Student: A lone histidine sits beside a run of hydrophobic residues in our target, a helix-turn-helix domain-containing protein from Actinomycetes.

The target reads: MSGFEKVQVGASGSTVSVEEAAHMLGIGRTLAYRLAAAGELPVPVVRIGRKLRIPAAPLRALLGLEPGEA

The starting antibody Fv reads: VH: QVQLQQSGSELVRPGASVKLSCKASGYSSTGGPTHWVKQRPGQGLEWIGTIFPPSGTAYYDEKFKNKATLTVDTSSSTAFMQLSSLTSEDSAVYFCTRQIYNRDDRHNETYWGQGTLVTVSA VL: QAVVTQESALTTSPGETVTLTCRSSTGEVTDGNGANWVQEKPDHFFTGLIGDASYRMPGVPARFSGSLIGHKAALTITGAQTEDESVYFCALDDDDTRVFGGGTKLTVL

Predicted starting complex, target first:
Amino acid sequence: MSGFEKVQVGASGSTVSVEEAAHMLGIGRTLAYRLAAAGELPVPVVRIGRKLRIPAAPLRALLGLEPGEA
Amino acid sequence: QVQLQQSGSELVRPGASVKLSCKASGYSSTGGPTHWVKQRPGQGLEWIGTIFPPSGTAYYDEKFKNKATLTVDTSSSTAFMQLSSLTSEDSAVYFCTRQIYNRDDRHNETYWGQGTLVTVSA
Amino acid sequence: QAVVTQESALTTSPGETVTLTCRSSTGEVTDGNGANWVQEKPDHFFTGLIGDASYRMPGVPARFSGSLIGHKAALTITGAQTEDESVYFCALDDDDTRVFGGGTKLTVL
Repeated sequence: MSGFEKVQVGASGSTVSVEEAAHMLGIGRTLAYRLAAAGELPVPVVRIGRKLRIPAAPLRALLGLEPGEA
Repeated sequence: QVQLQQSGSELVRPGASVKLSCKASGYSSTGGPTHWVKQRPGQGLEWIGTIFPPSGTAYYDEKFKNKATLTVDTSSSTAFMQLSSLTSEDSAVYFCTRQIYNRDDRHNETYWGQGTLVTVSA
Repeated sequence: QAVVTQESALTTSPGETVTLTCRSSTGEVTDGNGANWVQEKPDHFFTGLIGDASYRMPGVPARFSGSLIGHKAALTITGAQTEDESVYFCALDDDDTRVFGGGTKLTVL
């Protein structure tokens, strides 16, 4: 992302993949996808097109990250 | 400095319940998961379940779904595990372990409590 | 449910390099399994060493490193020391559970 993409895709509607959210939450990718599909992740999950995405702001708030932190 | 302080040892009778606690300090956020782990004498580690504050969302290994209940009090940074209908098979050391996201390194740090000994005896 | 397998025991000598492995019965260990390595010292004292397969915890000596080798997670101690004599557990996130290996007892003679 940072080294090859200067444009913040989704900065205004910032979301991350379920896999990226899993990494930040400290759980495995497989578990994260199951929880996301079941609506059981501790953060909101939204459908954008055919993909499940996780809004970045609620995820950062859950983890205590400052605004603008990755 | 992150520290996980667990409650003191328990000596209890079969059929009783106990509630174990795990208080986190040295951490300004409550967002990371807390895992609970069982270690019986001469045996390895068994994952019991995981809870996410502040939502209180919890998920469990199948073997512990009817044994353990995980809760959290975010105002005190304390996670709890209640063990019900105790038998001698529940005698073990129980650990809490917590993951805390390090924003600079972009990885989770893992911390362990000191363990709580639960002894179930007639 | 996955079974996570580690060597039951390994013996090394001070100054030698030793590698502990961690495999899953369900397939290759990948970044998605979030391999964690933890050291159990006497009196049930657990210290996290490695997360995300290769991330060394702050304060953990640089001689400890984690990697994915072939189909396994690996913990390598480069230049083992006598205080490294311990039991080492790996944990993998597999399906909707976290599964611990049986632990490797490392003896440093």

How should I take the results?

Tutor: Structures and binding effects alike come from computation, so none is an experimental observation. Numbering is sequential along each chain.

Student: What about heavy-chain tyrosine 27 to histidine, threonine 57 to glutamate and tyrosine 101 to leucine?

Tutor: Tyr27 has no steady contact, Thr57 grazes target Glu40 and Pro42, and Tyr101 rests against target Met24 and Leu65. The mutant is a large predicted loss against the start. No reliable pose emerges, though glutamate might repel target Glu40.

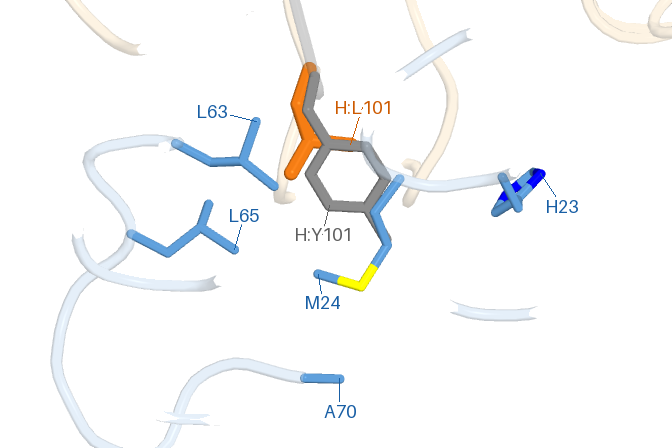
Heavy-chain tyrosine 101 (gray) to leucine (orange), overlaid on the earlier pose, with target Met24 and Leu65 (blue). Here and below, any dashes link polar atoms that lie close in one sampled model; the description keeps to bonds found in a majority of the models.

Student: And heavy-chain glutamine 99 to methionine with asparagine 108 to isoleucine?

Tutor: Gln99 brushes target Gly26, and Asn108 hydrogen-bonds to the backbone of target His23. The pair is expected to hurt. Its placement is uncertain, but isoleucine's side chain cannot make that bond, which may matter.

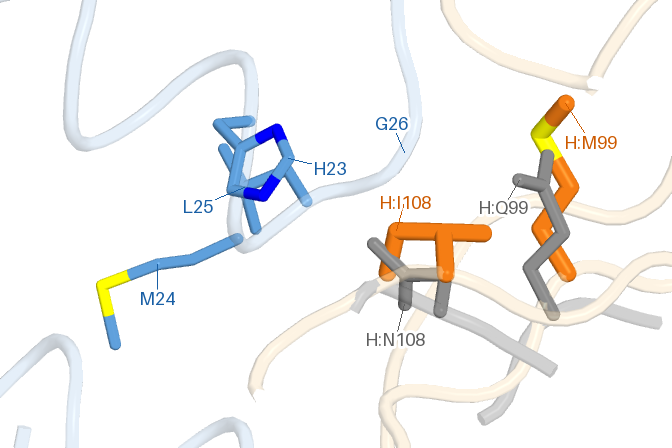
Heavy-chain asparagine 108 to isoleucine and glutamine 99 to methionine, near target His23 and Gly26.

Student: Heavy-chain serine 29 to asparagine, tyrosine 59 to phenylalanine and tyrosine 101 to arginine?

Tutor: Ser29 bonds to target Leu63's backbone, Tyr59 lies against target Leu31 and Leu35, and Tyr101 covers target Met24 and Leu65. This mutant underperforms in silico, without a trustworthy pose. Arginine's charge may suit that greasy patch poorly.

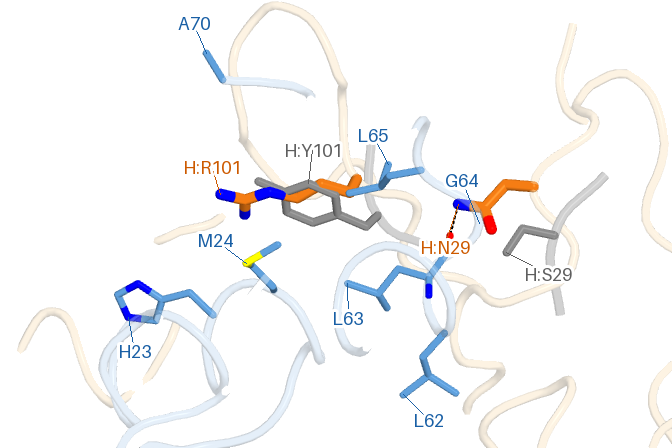
Heavy-chain tyrosine 101 to arginine and serine 29 to asparagine, with target Met24, Leu63 and Leu65.

Student: How about heavy-chain glycine 32 to alanine, tyrosine 101 to valine and arginine 103 to threonine?

Tutor: Gly32 skims target Leu63. Beside Tyr101's patch, Arg103 touches target Leu65 and Glu69 and forms a salt bridge with Glu66. The predicted loss is large. With no dependable pose, I can only suspect that shorter side chains leave target Leu65 uncovered.

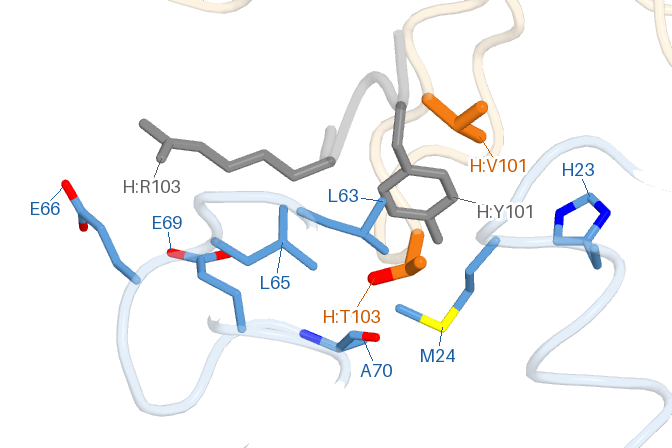
Heavy-chain arginine 103 to threonine and tyrosine 101 to valine, overlaid on the earlier pose, with target Leu65 and Glu66.

Student: Heavy-chain proline 54 to glycine with light-chain aspartate 93 to tryptophan?

Tutor: Pro54 leans on target Leu62, while Asp93 touches target Gly28 and bonds to its backbone. This is a predicted gain and becomes the incumbent, the design that further swaps build on. Trp93 spans target Ile27, Gly28 and Leu31, and heavy-chain Ser55 meets target Pro42. The added hydrophobic cover plausibly outweighs Gly54's fainter contact and heavy-chain Arg103's lost salt bridge, though neither swap is tested alone.

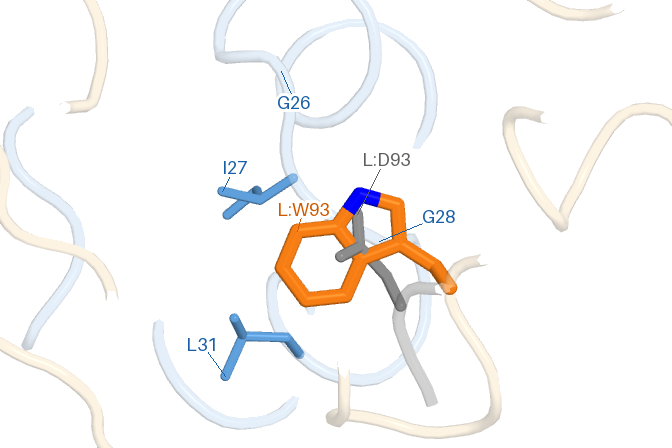
Light-chain aspartate 93 to tryptophan, with target Ile27, Gly28 and Leu31.

Student: What of heavy-chain serine 29 to asparagine with asparagine 108 to arginine?

Tutor: Both bond to the target backbone, Ser29 at Leu63 and Asn108 at His23 and Met24. The swaps are predicted to impair binding. Arg108 lies against target His23 and Gly26, but those hydrogen bonds vanish, perhaps because longer side chains overshoot them.

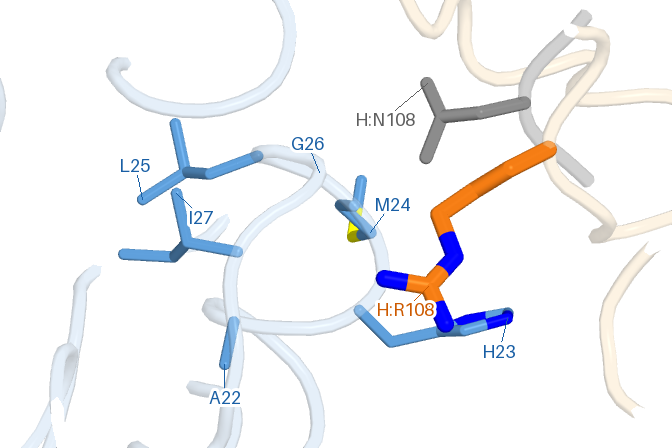
Heavy-chain asparagine 108 to arginine, with target His23, Met24 and Gly26.

Student: Heavy-chain proline 33 to serine, arginine 106 to lysine and asparagine 108 to threonine?

Tutor: Pro33 sits on target Leu25, while Arg106 and Asn108 both bond to target His23. The set is predicted to be deleterious. Ser33 bonds to target Leu25's backbone and Thr108 retains the His23 bond, but Lys106 disengages. Losing bonds to target Met24 and Leu63 may contribute too.

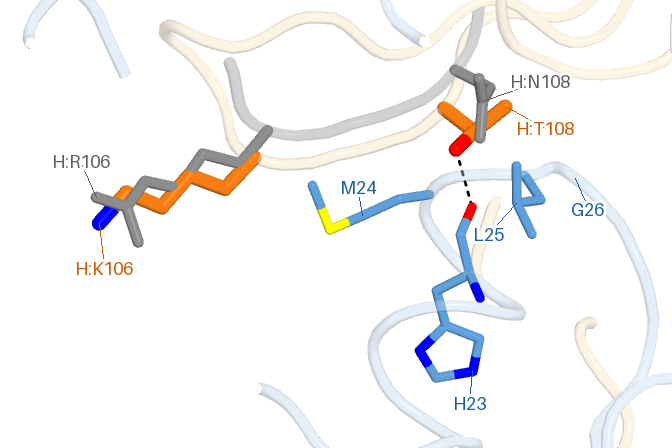
Heavy-chain asparagine 108 to threonine and arginine 106 to lysine, beside target His23 and Met24.

Student: And heavy-chain serine 29 to histidine and phenylalanine 52 to tryptophan, with light-chain tryptophan 93 to phenylalanine?

Tutor: Ser29 holds target Leu63, Phe52 nestles among target Leu25, Ile27 and Pro42, and Trp93 reaches target Leu31. This is expected to hurt badly. The pose shifts, His29 loses contact, Trp52 trades target Ile27 for Leu62, and Phe93 misses Leu31. Tryptophan may be too bulky at position 52.

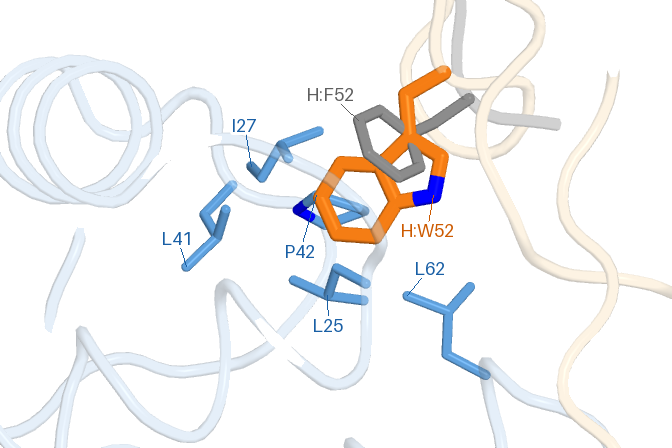
Heavy-chain phenylalanine 52 to tryptophan, with target Leu25, Ile27, Pro42 and Leu62.

Student: Heavy-chain tyrosine 59 to serine and tyrosine 101 to glycine, plus light-chain aspartate 95 to glutamate?

Tutor: Here Tyr59 contacts target Leu35 and Glu40, Tyr101 covers target Met24 and Leu65, and Asp95 pairs with target Arg34. The result is a predicted loss. The antibody moves, Ser59 and Gly101 make only glancing contact, and Glu95 meets target Thr30 instead. Removing two rings probably sacrifices too much packing.

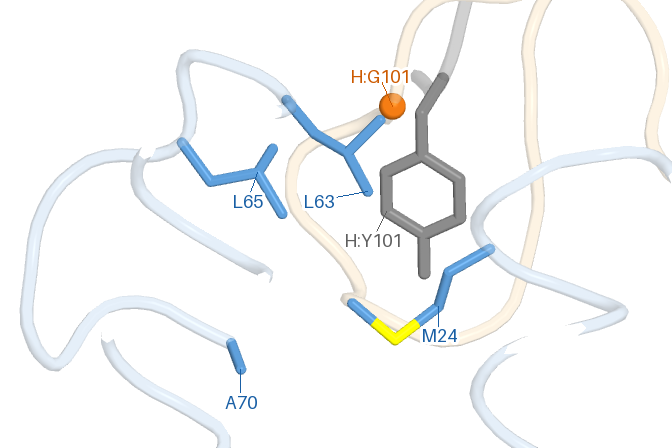
Heavy-chain tyrosine 101 to glycine, with target Met24 and Leu65.

Student: What about heavy-chain glycine 31 to leucine and phenylalanine 52 to asparagine, with light-chain aspartate 95 to asparagine?

Tutor: Gly31 bonds backbone to backbone with target Leu62, Phe52 occupies its hydrophobic cluster, and Asp95 bridges to target Arg34. The mutant underperforms severely in silico. No pose is credible, but polar asparagine seems a poor match for that cluster.

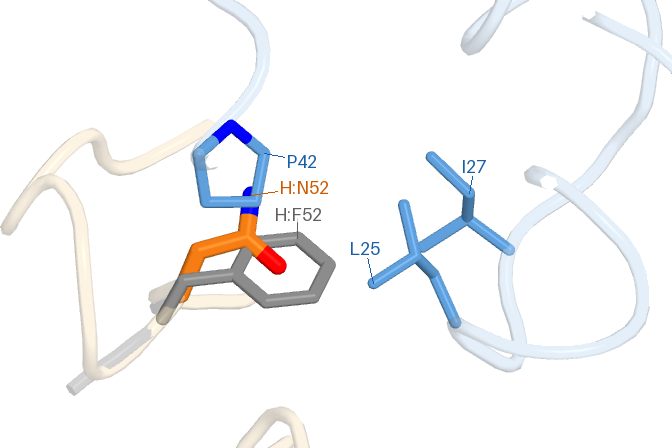
Heavy-chain phenylalanine 52 to asparagine, overlaid on the earlier pose, with target Leu25, Ile27 and Pro42.

Student: Heavy-chain glycine 31 to tryptophan and histidine 107 to serine, with light-chain tryptophan 93 to serine?

Tutor: Gly31 holds target Leu62, His107 grazes target His23, and Trp93 covers target Ile27, Gly28 and Leu31. These swaps are predicted to be strongly deleterious, and the geometry is unresolved. Crowding at position 31 and lost cover at 93 are both plausible.

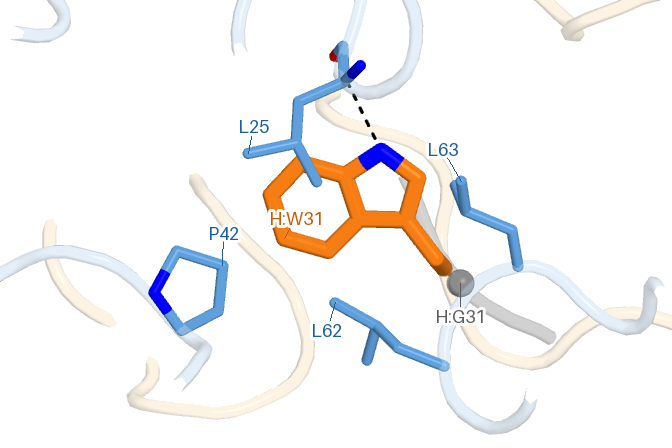
Heavy-chain glycine 31 to tryptophan, near target Leu62 and Leu63.

Student: And heavy-chain glycine 31 to serine, proline 33 to serine and phenylalanine 52 to leucine?

Tutor: Gly31 bonds to target Leu62, Pro33 touches target Leu25, and Phe52 meets target Leu25, Ile27 and Pro42. A large predicted gain makes this the incumbent. Ser31 and Ser33 bond to the target backbone at Leu62 and Leu25 respectively, and Leu52 fits against target Ile27, Leu35 and Pro42. Neighboring heavy-chain residues add packing, suggesting a closer fit, although light-chain Asp95 loses its salt bridge. Ser33 also appeared in a losing mutant, so credit belongs to the combination.

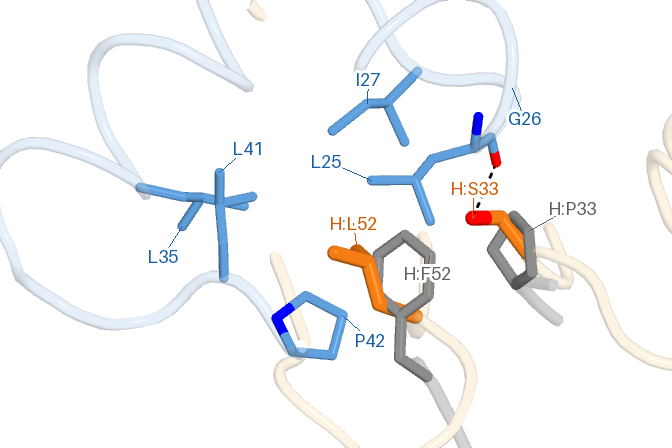
Heavy-chain phenylalanine 52 to leucine and proline 33 to serine, with target Leu25, Ile27, Leu35 and Pro42.

Student: Heavy-chain threonine 57 to serine and tyrosine 59 to isoleucine, with light-chain aspartate 95 to leucine?

Tutor: Thr57 now touches target Leu35 and bonds to Glu40's backbone, Tyr59 engages target Leu31 and Arg34, and Asp95 rests on target Thr30. The set is predicted to be neutral, so the incumbent stays. Ser57 keeps the bond, Ile59 covers target Leu31 and Leu35, and Leu95 still meets Thr30, apparently an even trade.

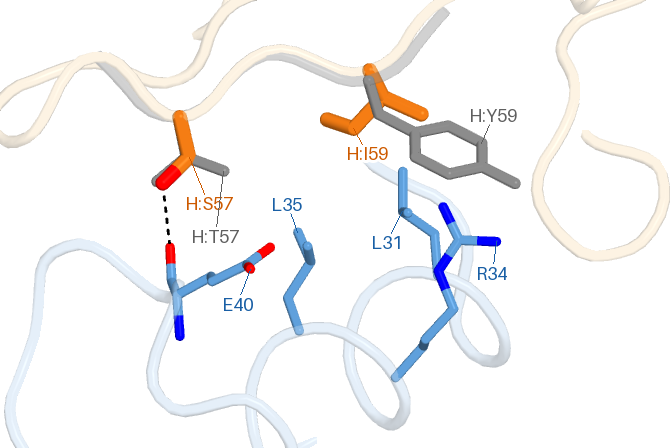
Heavy-chain tyrosine 59 to isoleucine and threonine 57 to serine, with target Leu31, Leu35 and Glu40.

Student: How about heavy-chain serine 33 to aspartate with tyrosine 59 to phenylalanine?

Tutor: Ser33 hydrogen-bonds to target Leu25's backbone, and Tyr59 to target Arg34. The pair is predicted to impair binding greatly. Both bonds disappear, Phe59 settles on target Leu35, and heavy-chain Leu52 leaves target Ile27. Since the mutant carrying Ile59 tolerated losing the hydroxyl, Asp33's charge beside a hydrophobic patch is the likelier cause.

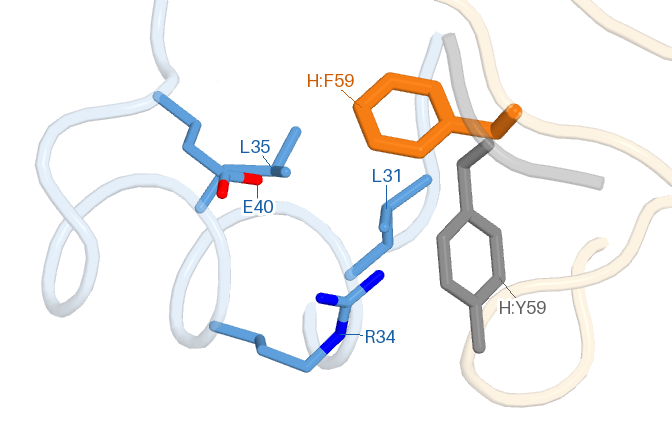
Heavy-chain tyrosine 59 to phenylalanine, with target Leu31, Arg34 and Leu35.

Student: Heavy-chain threonine 50 to valine, glutamine 99 to lysine and asparagine 108 to threonine?

Tutor: Thr50 hardly reaches target Ile27, Gln99 lies against target Gly26, and Asn108 bonds to target His23's backbone. This mutant outperforms the incumbent in silico and replaces it. Val50 now presses against Ile27, while Lys99 and Thr108 preserve the old contacts. Exchanging a hydroxyl for a methyl beside isoleucine may help, but that swap is not isolated.

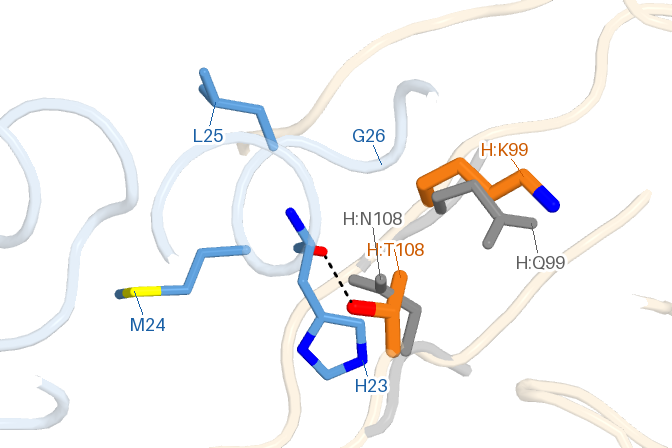
Heavy-chain asparagine 108 to threonine and glutamine 99 to lysine, with the old binder overlaid on the new pose, near target His23 and Gly26.

Student: Which design comes out best?

Tutor: That one, a large predicted gain over the start. It carries heavy-chain Ser31, Ser33, Val50, Leu52, Gly54, Lys99 and Thr108, plus light-chain Trp93.

Its sequence is: VH: QVQLQQSGSELVRPGASVKLSCKASGYSSTSGSTHWVKQRPGQGLEWIGVILPGSGTAYYDEKFKNKATLTVDTSSSTAFMQLSSLTSEDSAVYFCTRKIYNRDDRHTETYWGQGTLVTVSA VL: QAVVTQESALTTSPGETVTLTCRSSTGEVTDGNGANWVQEKPDHFFTGLIGDASYRMPGVPARFSGSLIGHKAALTITGAQTEDESVYFCALWDDDTRVFGGGTKLTVL

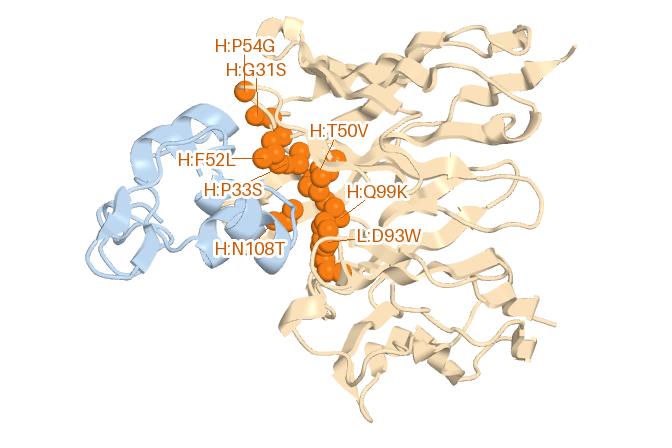
The final complex, with the target pale blue, the binder pale orange and side chains that differ from the start as orange spheres.

Student: So what does this target want?

Tutor: The predictions favor hydrophobic cover around target Ile27, from heavy-chain Val50 and Leu52 and light-chain Trp93. They also favor small hydroxyl-bearing residues at heavy-chain positions 29, 31, 33, 57 and 108, which bond to exposed target backbone. Light-chain Asp52 and Asp96 supply acidic partners for target His23 and Arg34. Heavy-chain Tyr101 covers target Met24 and Leu65, and every mutant replacing it ranks lower, whereas heavy-chain position 59 appears to accept tyrosine or isoleucine.

Because the swaps come in groups, the cautions are inferences. On the heavy chain, the predictions favor avoiding bulk at 29 and 31, negative charge at 33, tryptophan or asparagine at 52, and isoleucine or arginine at 108. On the light chain, they argue against shrinking Trp93.